# Designing a minibinder against a bacterial avidin

Target, an avidin from Pseudomonadota: MINFRAWIPVFFLAFCINSALAKDATQGGVQALSAWTNQSGSTLYIQSVDPSGSLSGYYINRAAGYGCQNTPYPVTGWVYGTAITFTVLWENATESCNSITAWTGFYYQGQITTLWQLVINGSTSTGQIISGEDIFKPSQQKKSKTLKGK

Starting binder, 76 residues: SLFAGIEGLSFAEFRFRKNIIFDLIDEEGRGRMSPEDRAEYDRFEDEIEDADSDEDKKAILAQMGDFLQREVFPDV

Here is the predicted structure of the unmutated complex.
């Protein structure tokens, strides 16, 4: 036996370290610094996800028939394991679509599958809520983007 | 804003932000640029390509971000 102190710290350190670092709200789900494109060509950029699961990023709408297109809007939301939710307020310094969209969904097999609801400011009944489904896949690598501008 | 706080990013965060900005330029920003704005953007793009380090590239992206916010995307 080397000494009593070395044995005790190693034993407790292994259990304590593993227990203290075992849980993160993002385990098994969507990660920070990831980009996603849905069936309409809209992109979700997840810039950060902290250990509590609070997410932030940007959303660029490209869906035909909706306003506030081709302009990044801030995204906030939550990740919990494979579950995800995020929201956009459709207002910036020069443009307003006078509405909010919320997505709720899950990560499974490389995709984020969501149901969303959009509500226009001033709505007074649930019948005015617009709903749909968005399916997000990892965005394609843009190998030539930094060199293309020439 | 998308164009703010770039100097404070980690290198991984900076590379991700750079990709967002270049995606936005490819899909929307070029249509907003005057010939003078395009020439200035091309100069920034050349400086980023020629820079020796990620630290230098990050500083140049921050300057380009200020230009884009002011001249191309005042609404962002």
């Amino acid at each position: 036996m080397i000494n009593f102190r070395a044995w005790i710290p190693v034993f407790f350190l292994a259990f304590c370290i593993n227990s203290a670092l075992a849980k993160d709200a993002t385990q098994g789900g969507v990660q920070a610094l990831s980009a996603w494109t849905n069936q309409s060509g809209s992109t979700l950029y997840i810039q950060s996800v902290d250990p509590s699961g609070s997410l932030s990023g940007y959303y660029i709408n490209r869906a035909a028939g909706y306003g506030c297109q081709n302009t990044p809007y801030p995204v906030t939301g939550w990740v919990y394991g494979t579950a995800i939710t995020f929201t956009v307020l459709w207002e910036n310094a020069t443009e307003s679509c006078n509405s909010i969209t919320a997505w709720t969904g899950f990560y499974y097999q490389g995709q984020i599958t969501t149901l969303w609801q959009l509500v226009i400011n001033g709505s007074t009944s649930t019948g005015q809520i617009i709903s749909g489904e968005d399916i997000f896949k990892p965005s394609q690598q843009k190998k030539s983007k930094t060199l293309k501008g020439k | 804003s998308l164009f703010a706080g770039i100097e404070g990013l980690s290198f991984a965060e900076f590379r991700f932000r750079k990709n967002i900005i270049f995606d936005l330029i490819d899909e929307e920003g070029r249509g907003r640029m005057s010939p003078e704005d395009r020439a200035e953007y091309d100069r920034f793009e050349d400086e980023i390509e020629d820079a020796d380090s990620d630290e230098d590239k990050k500083a140049i992206l921050a300057q380009m971000g200020d230009f884009l916010q002011r001249e191309v995307f005042p609404d962002v």

The binder's first helix lies against target strands bearing Leu33, Tyr45 and Gln47. Its ends meet target Tyr58 and the loops around Pro72 and Ala93. The structures and binding effects described here are plausible, but they are computed, not measured. Below, residues belong to the binder unless assigned to the target.

## 1. Arg17 and Phe22

Proline in place of Arg17, with asparagine in place of Phe22, brings a steep decline in predicted affinity from the starting design. Arg17 hydrogen-bonds to target Gln47, while Phe22 has no stable partner. The variant cannot be placed reliably on the target. Proline, which cannot donate that bond, may also distort the helix.

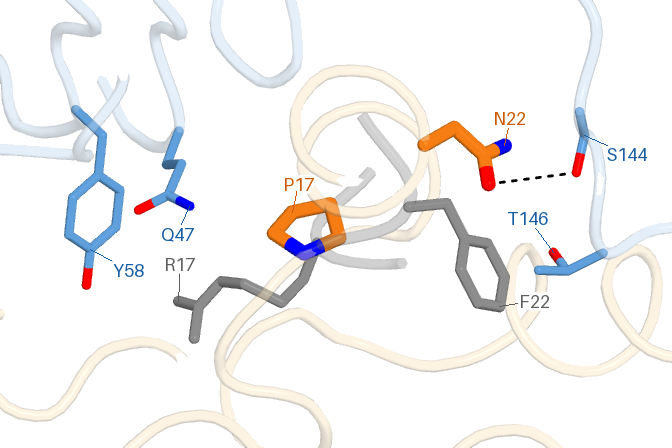
Pro17 and Asn22 near target Gln47, Tyr58, Ser144 and Thr146, with old side chains gray, new ones orange and target residues blue. Throughout, dashed lines are the polar contacts of just the one model drawn; the text goes by what most predictions agree on, which may be fewer bonds.

## 2. Glu28 and Asp46

The predicted effect of serine in place of Glu28 and glutamate in place of Asp46 is neutral. Ser28 still touches target Asn70 and adds a hydrogen bond, while position 46 loses its salt bridge to target Lys150. The starting design remains the running best.

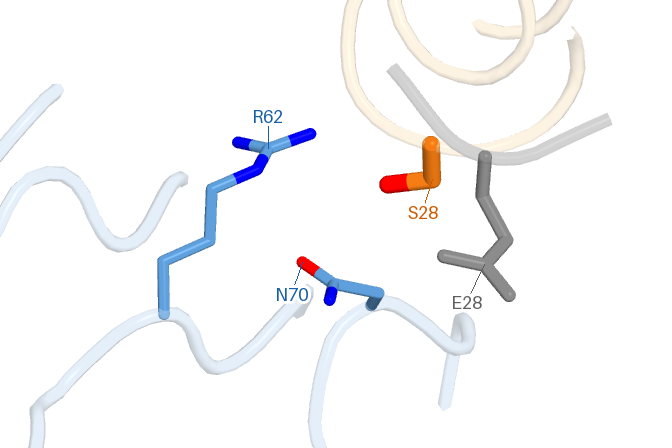
Serine replacing Glu28, near target Arg62 and Asn70.

## 3. Leu24 and Asp42

Introducing glutamine in place of Leu24 and glutamate in place of Asp42 decreases predicted affinity. Leu24 rests against target Pro72; glutamine instead reaches target Ile60 and the Asn70 backbone. Position 42 loses a marginal contact, and Arg32 its bond to target Thr71. A nonpolar side chain may suit the proline ring better. Neither mutation is kept.

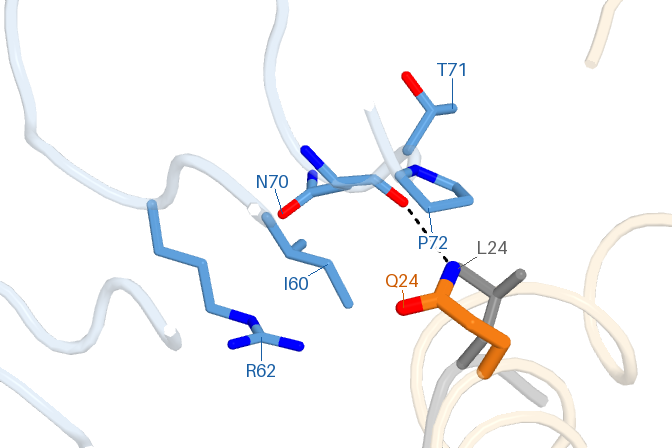
Glutamine replacing Leu24, near target Ile60, Asn70 and Pro72.

## 4. Leu2 and Phe73

Valine in place of Leu2, with tyrosine in place of Phe73, is computed to favor binding. The smaller valine preserves nonpolar packing against target Tyr58 and Pro72, and Tyr73 grazes target Asn70 where phenylalanine had no lasting contact. Arg17 gains a hydrogen bond to target Tyr58, and Glu13 meets target Leu33. Both mutations are carried forward, their separate contributions unknown.

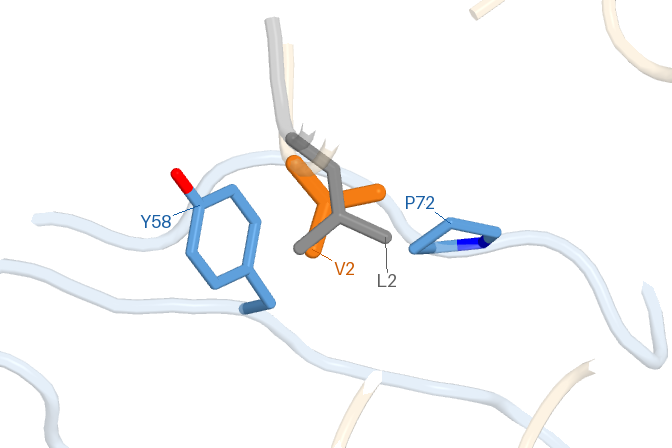
Valine replacing Leu2, near target Tyr58 and Pro72.

## 5. Ser1 and Glu28

With asparagine in place of Ser1 and aspartate in place of Glu28, predicted binding is weaker than for the running best. Position 28 stays against target Asn70, but position 1 loses its backbone hydrogen bond to target Tyr58, a possible cause. The pair is dropped.

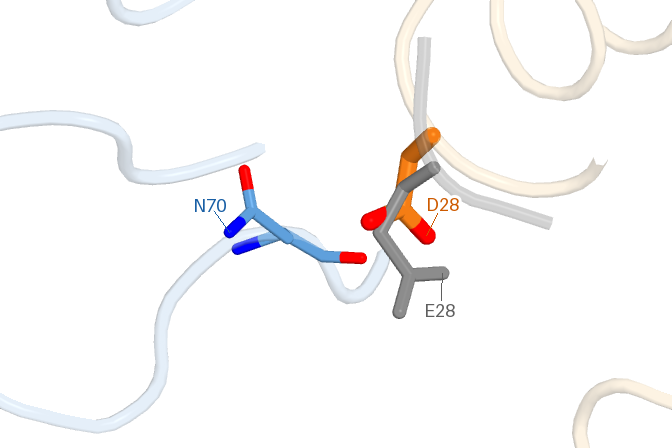
Aspartate replacing Glu28, near target Asn70.

## 6. Ser1 and Glu71

Asparagine in place of Ser1, with valine in place of Glu71, brings a large decline in predicted affinity. The backbone bond to target Tyr58 disappears again. Neither residue at position 71, in the third helix, engages the target, so the contacts leave the size of the loss unexplained. The running best stands.

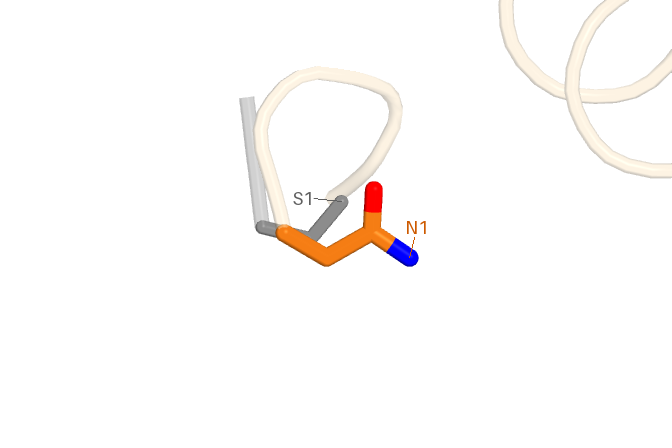
Asparagine replacing Ser1, with no target residue close enough to draw.

## 7. Lys18 and Arg32

The effect of histidine in place of Lys18 and asparagine in place of Arg32 is a reduction in modelled binding. Position 18 has no regular partner either way. Arg32 hydrogen-bonds to target Thr71, which the shorter asparagine presumably cannot reach. Both mutations are discarded.

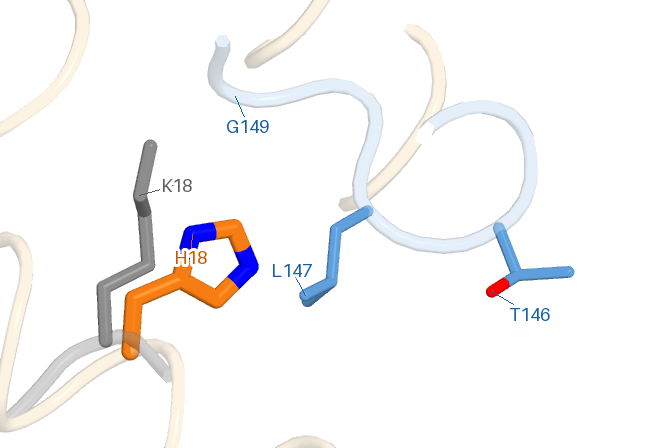
Histidine replacing Lys18, near target Thr146, Leu147 and Gly149.

## 8. Glu13 and Asp75

Introducing glutamine in place of Glu13 and glycine in place of Asp75 increases predicted affinity. Gln13 stays against target Leu33 and adds a backbone hydrogen bond to target Gln47. Gly75 gives up contacts with target Asn92 and Thr94 but retains backbone pairing with target Ala93. The backbone of Pro74 now bonds to target Thr94, perhaps helped by glycine's flexibility. Both mutations join the running best.

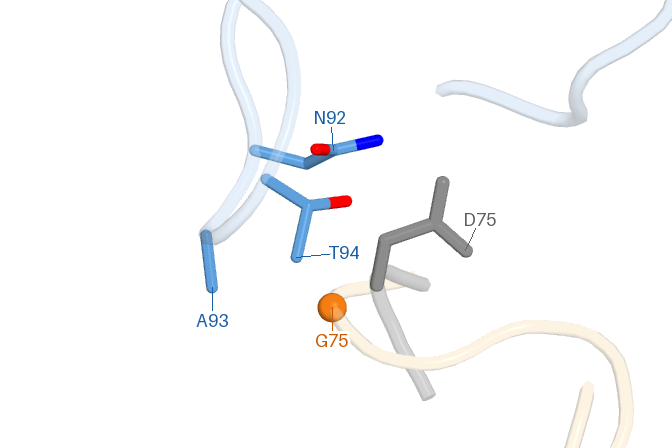
Glycine replacing Asp75, near target Asn92, Ala93 and Thr94.

## 9. Glu28 and Glu45

Aspartate in place of Glu28, with lysine in place of Glu45, is computed to be strongly unfavorable. Asp28 and Asp23 gain salt bridges to target Arg62, but Gln13 loses its bond to target Gln47, and position 45 no longer brushes target Lys145. The target's lysine-rich tail may disfavor the charge reversal, though the contacts do not establish this. Neither mutation is kept.

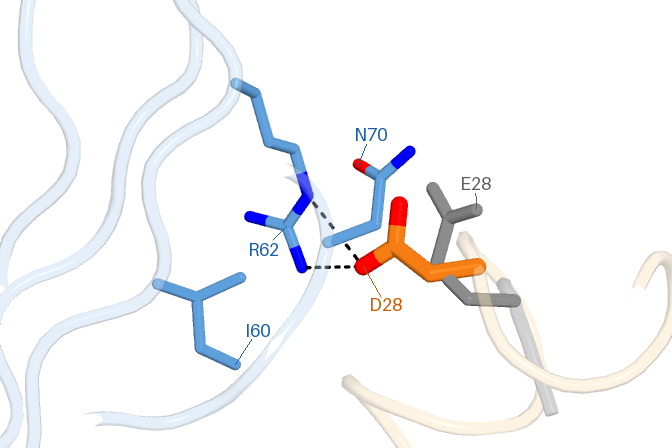
Aspartate replacing Glu28, near target Ile60, Arg62 and Asn70.

## 10. Arg17 and Gly75

With glutamine in place of Arg17 and arginine in place of Gly75, predicted binding is far weaker. Gln17 still bonds to target Gln47 but loses arginine's packing and hydrogen bond with target Tyr58. Arg75 forfeits backbone pairing with target Ala93, and the binder shifts position. Either mutation could be responsible, and both are dropped.

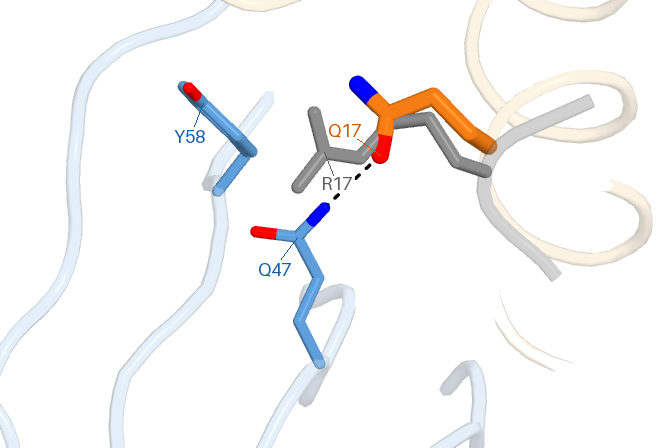
Glutamine replacing Arg17, near target Gln47 and Tyr58.

## 11. Ser1 and Val76

Aspartate in place of Ser1, with glutamate in place of Val76, brings a sharp decline in expected affinity. Position 1 loses its backbone bond to target Tyr58. Val76 lies against target Pro72, whereas glutamate only skims nearby polar residues, suggesting that a charge suits this nonpolar spot poorly. The running best is unchanged.

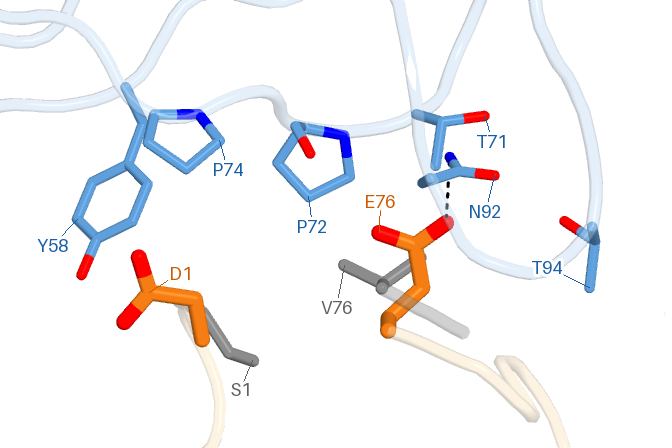
Glu76 and Asp1 near target Tyr58, Thr71, Pro72, Asn92 and Thr94.

## 12. Leu24 and Glu27

The predicted effect of methionine in place of Leu24 and leucine in place of Glu27 is a large reduction in binding. Met24 keeps target Pro72 and adds target Ile60, while position 27 still just grazes target Arg62. The contacts offer little explanation, although removing an acid near arginine could be costly. The pair is set aside.

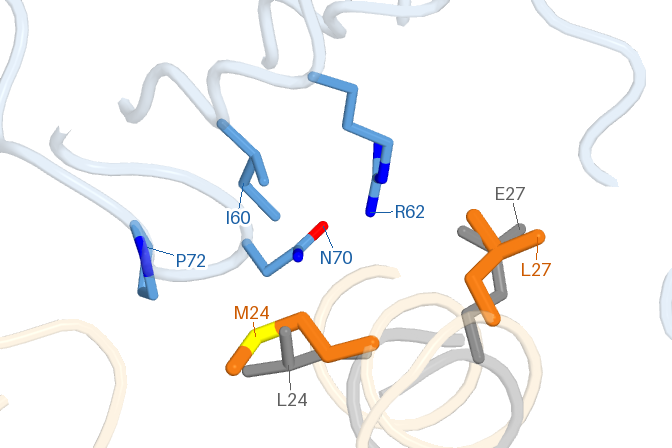
Met24 and Leu27 near target Ile60, Arg62, Asn70 and Pro72.

## 13. Gln13 and Phe16

Introducing leucine in place of both Gln13 and Phe16 greatly decreases predicted affinity. Gln13 meets target Leu33 and Gln47, and Phe16 spans target Leu33 to Ala35 and Tyr45 to Gln47. No reliable binding arrangement emerges for the variant, which is discarded. Leucine probably cannot replace the broad aromatic ring, though the mutation at 13 may contribute.

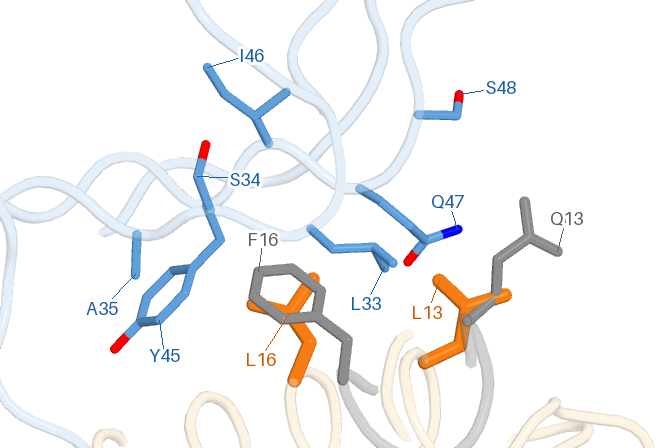
Leu16 and Leu13 near target Leu33, Ser34, Tyr45 and Gln47.

## 14. Tyr73 and Gly75

Phenylalanine in place of Tyr73, with aspartate in place of Gly75, is computed to weaken binding. Position 73 loses light contacts with target Asn70 and Pro72. Asp75 keeps the pairing with target Ala93 and touches target Thr94, but Pro74 loses its bond there. Since both mutations restore starting residues, at least one of Tyr73 and Gly75 appears useful; both stay.

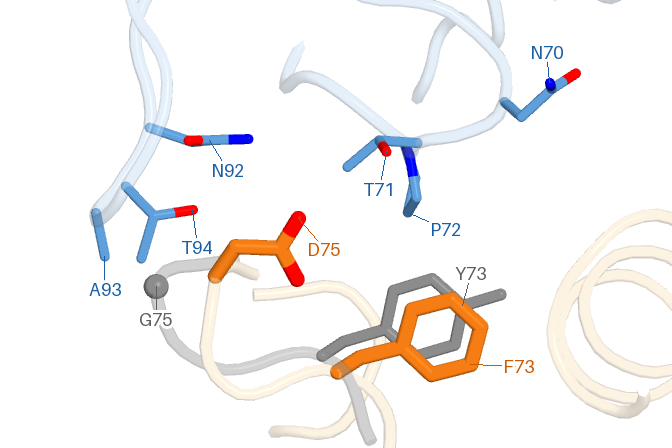
Asp75 and Phe73 near target Asn70, Pro72, Ala93 and Thr94.

## 15. Phe11 and Glu28

With aspartate in place of both Phe11 and Glu28, predicted binding is stronger than for the running best. Position 11 has no persistent target contact either way, position 28 stays against target Asn70, and Glu27 settles against target Arg62. These modest changes hardly explain the gain, and Asp28 earlier accompanied losses, so its own value is uncertain. Both mutations are carried forward.

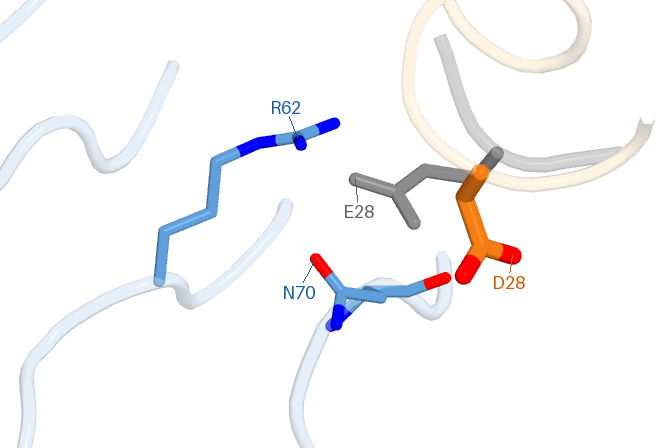
Aspartate replacing Glu28, near target Arg62 and Asn70.

## 16. Arg30 and Glu49

Glutamate in place of Arg30, with valine in place of Glu49, brings no appreciable change in predicted affinity. Position 30 loses its packing and hydrogen bond with target Lys150, while Val49 finds a new nonpolar contact with target Leu147. These changes may cancel, or both may matter little. Neither mutation is adopted.

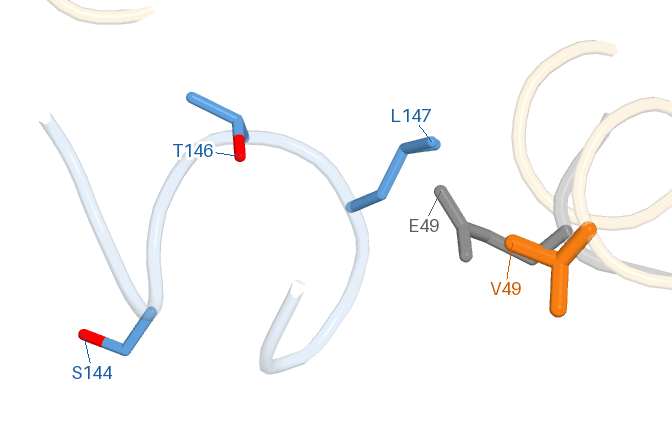
Valine replacing Glu49, near target Ser144, Thr146 and Leu147.

## 17. Asp23 and Glu45

The predicted effect of glutamate in place of Asp23 and arginine in place of Glu45 is neutral. The longer Glu23 trades contact with target Lys142 for a hydrogen bond to target Tyr45. Position 45 loses its salt bridge to target Lys150, and Pro74 its bond to target Thr94, so neither interaction seems indispensable. The running best stands.

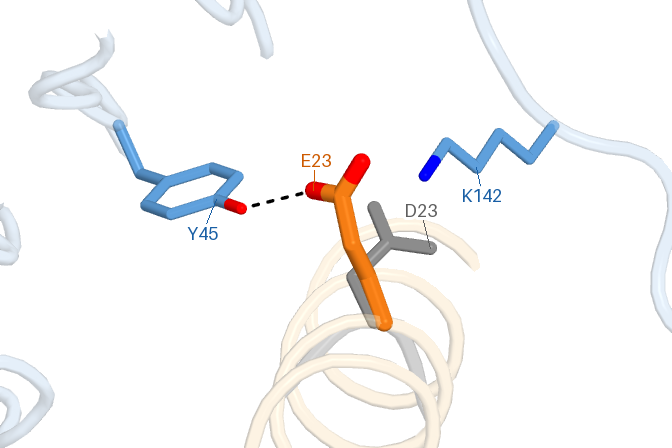
Glutamate replacing Asp23, near target Tyr45 and Lys142.

## What the target wants

The overall best is variant 15, which carries Val2, Asp11, Gln13, Asp28, Tyr73 and Gly75 and is predicted to bind far better than the start.

Final sequence: SVFAGIEGLSDAQFRFRKNIIFDLIDEDGRGRMSPEDRAEYDRFEDEIEDADSDEDKKAILAQMGDFLQREVYPGV

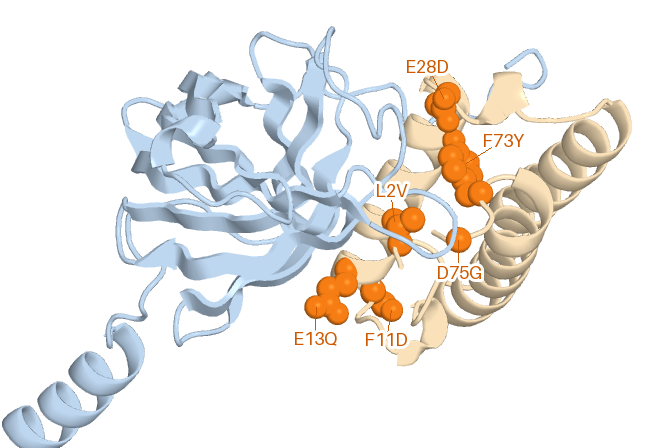
The final complex, with the target pale blue, the binder pale orange and side chains that differ from the start as orange spheres.

Because the mutations come in pairs, preferences at single positions are inferences. In the first helix, the predictions favor an aromatic Phe16 across the target's strands, a long, hydrogen-bonding Arg17 reaching target Gln47 and Tyr58, and an acidic Glu27 near target Arg62 and Lys142. Ile20, never varied, covers target Tyr45. Aliphatic side chains at 2, 24 and 76 gather around target Pro72. At the edges, the predictions favor Ser1, Arg32 reaching target Thr71, and Tyr73 together with a flexible Gly75 whose backbone pairs with target Ala93.

They disfavor proline within the first helix, smaller side chains at 16, 17 or 32, and polar replacements beside target Pro72. Extra contacts alone are a poor guide, since variants that add salt bridges or packing can still lose much of their predicted affinity.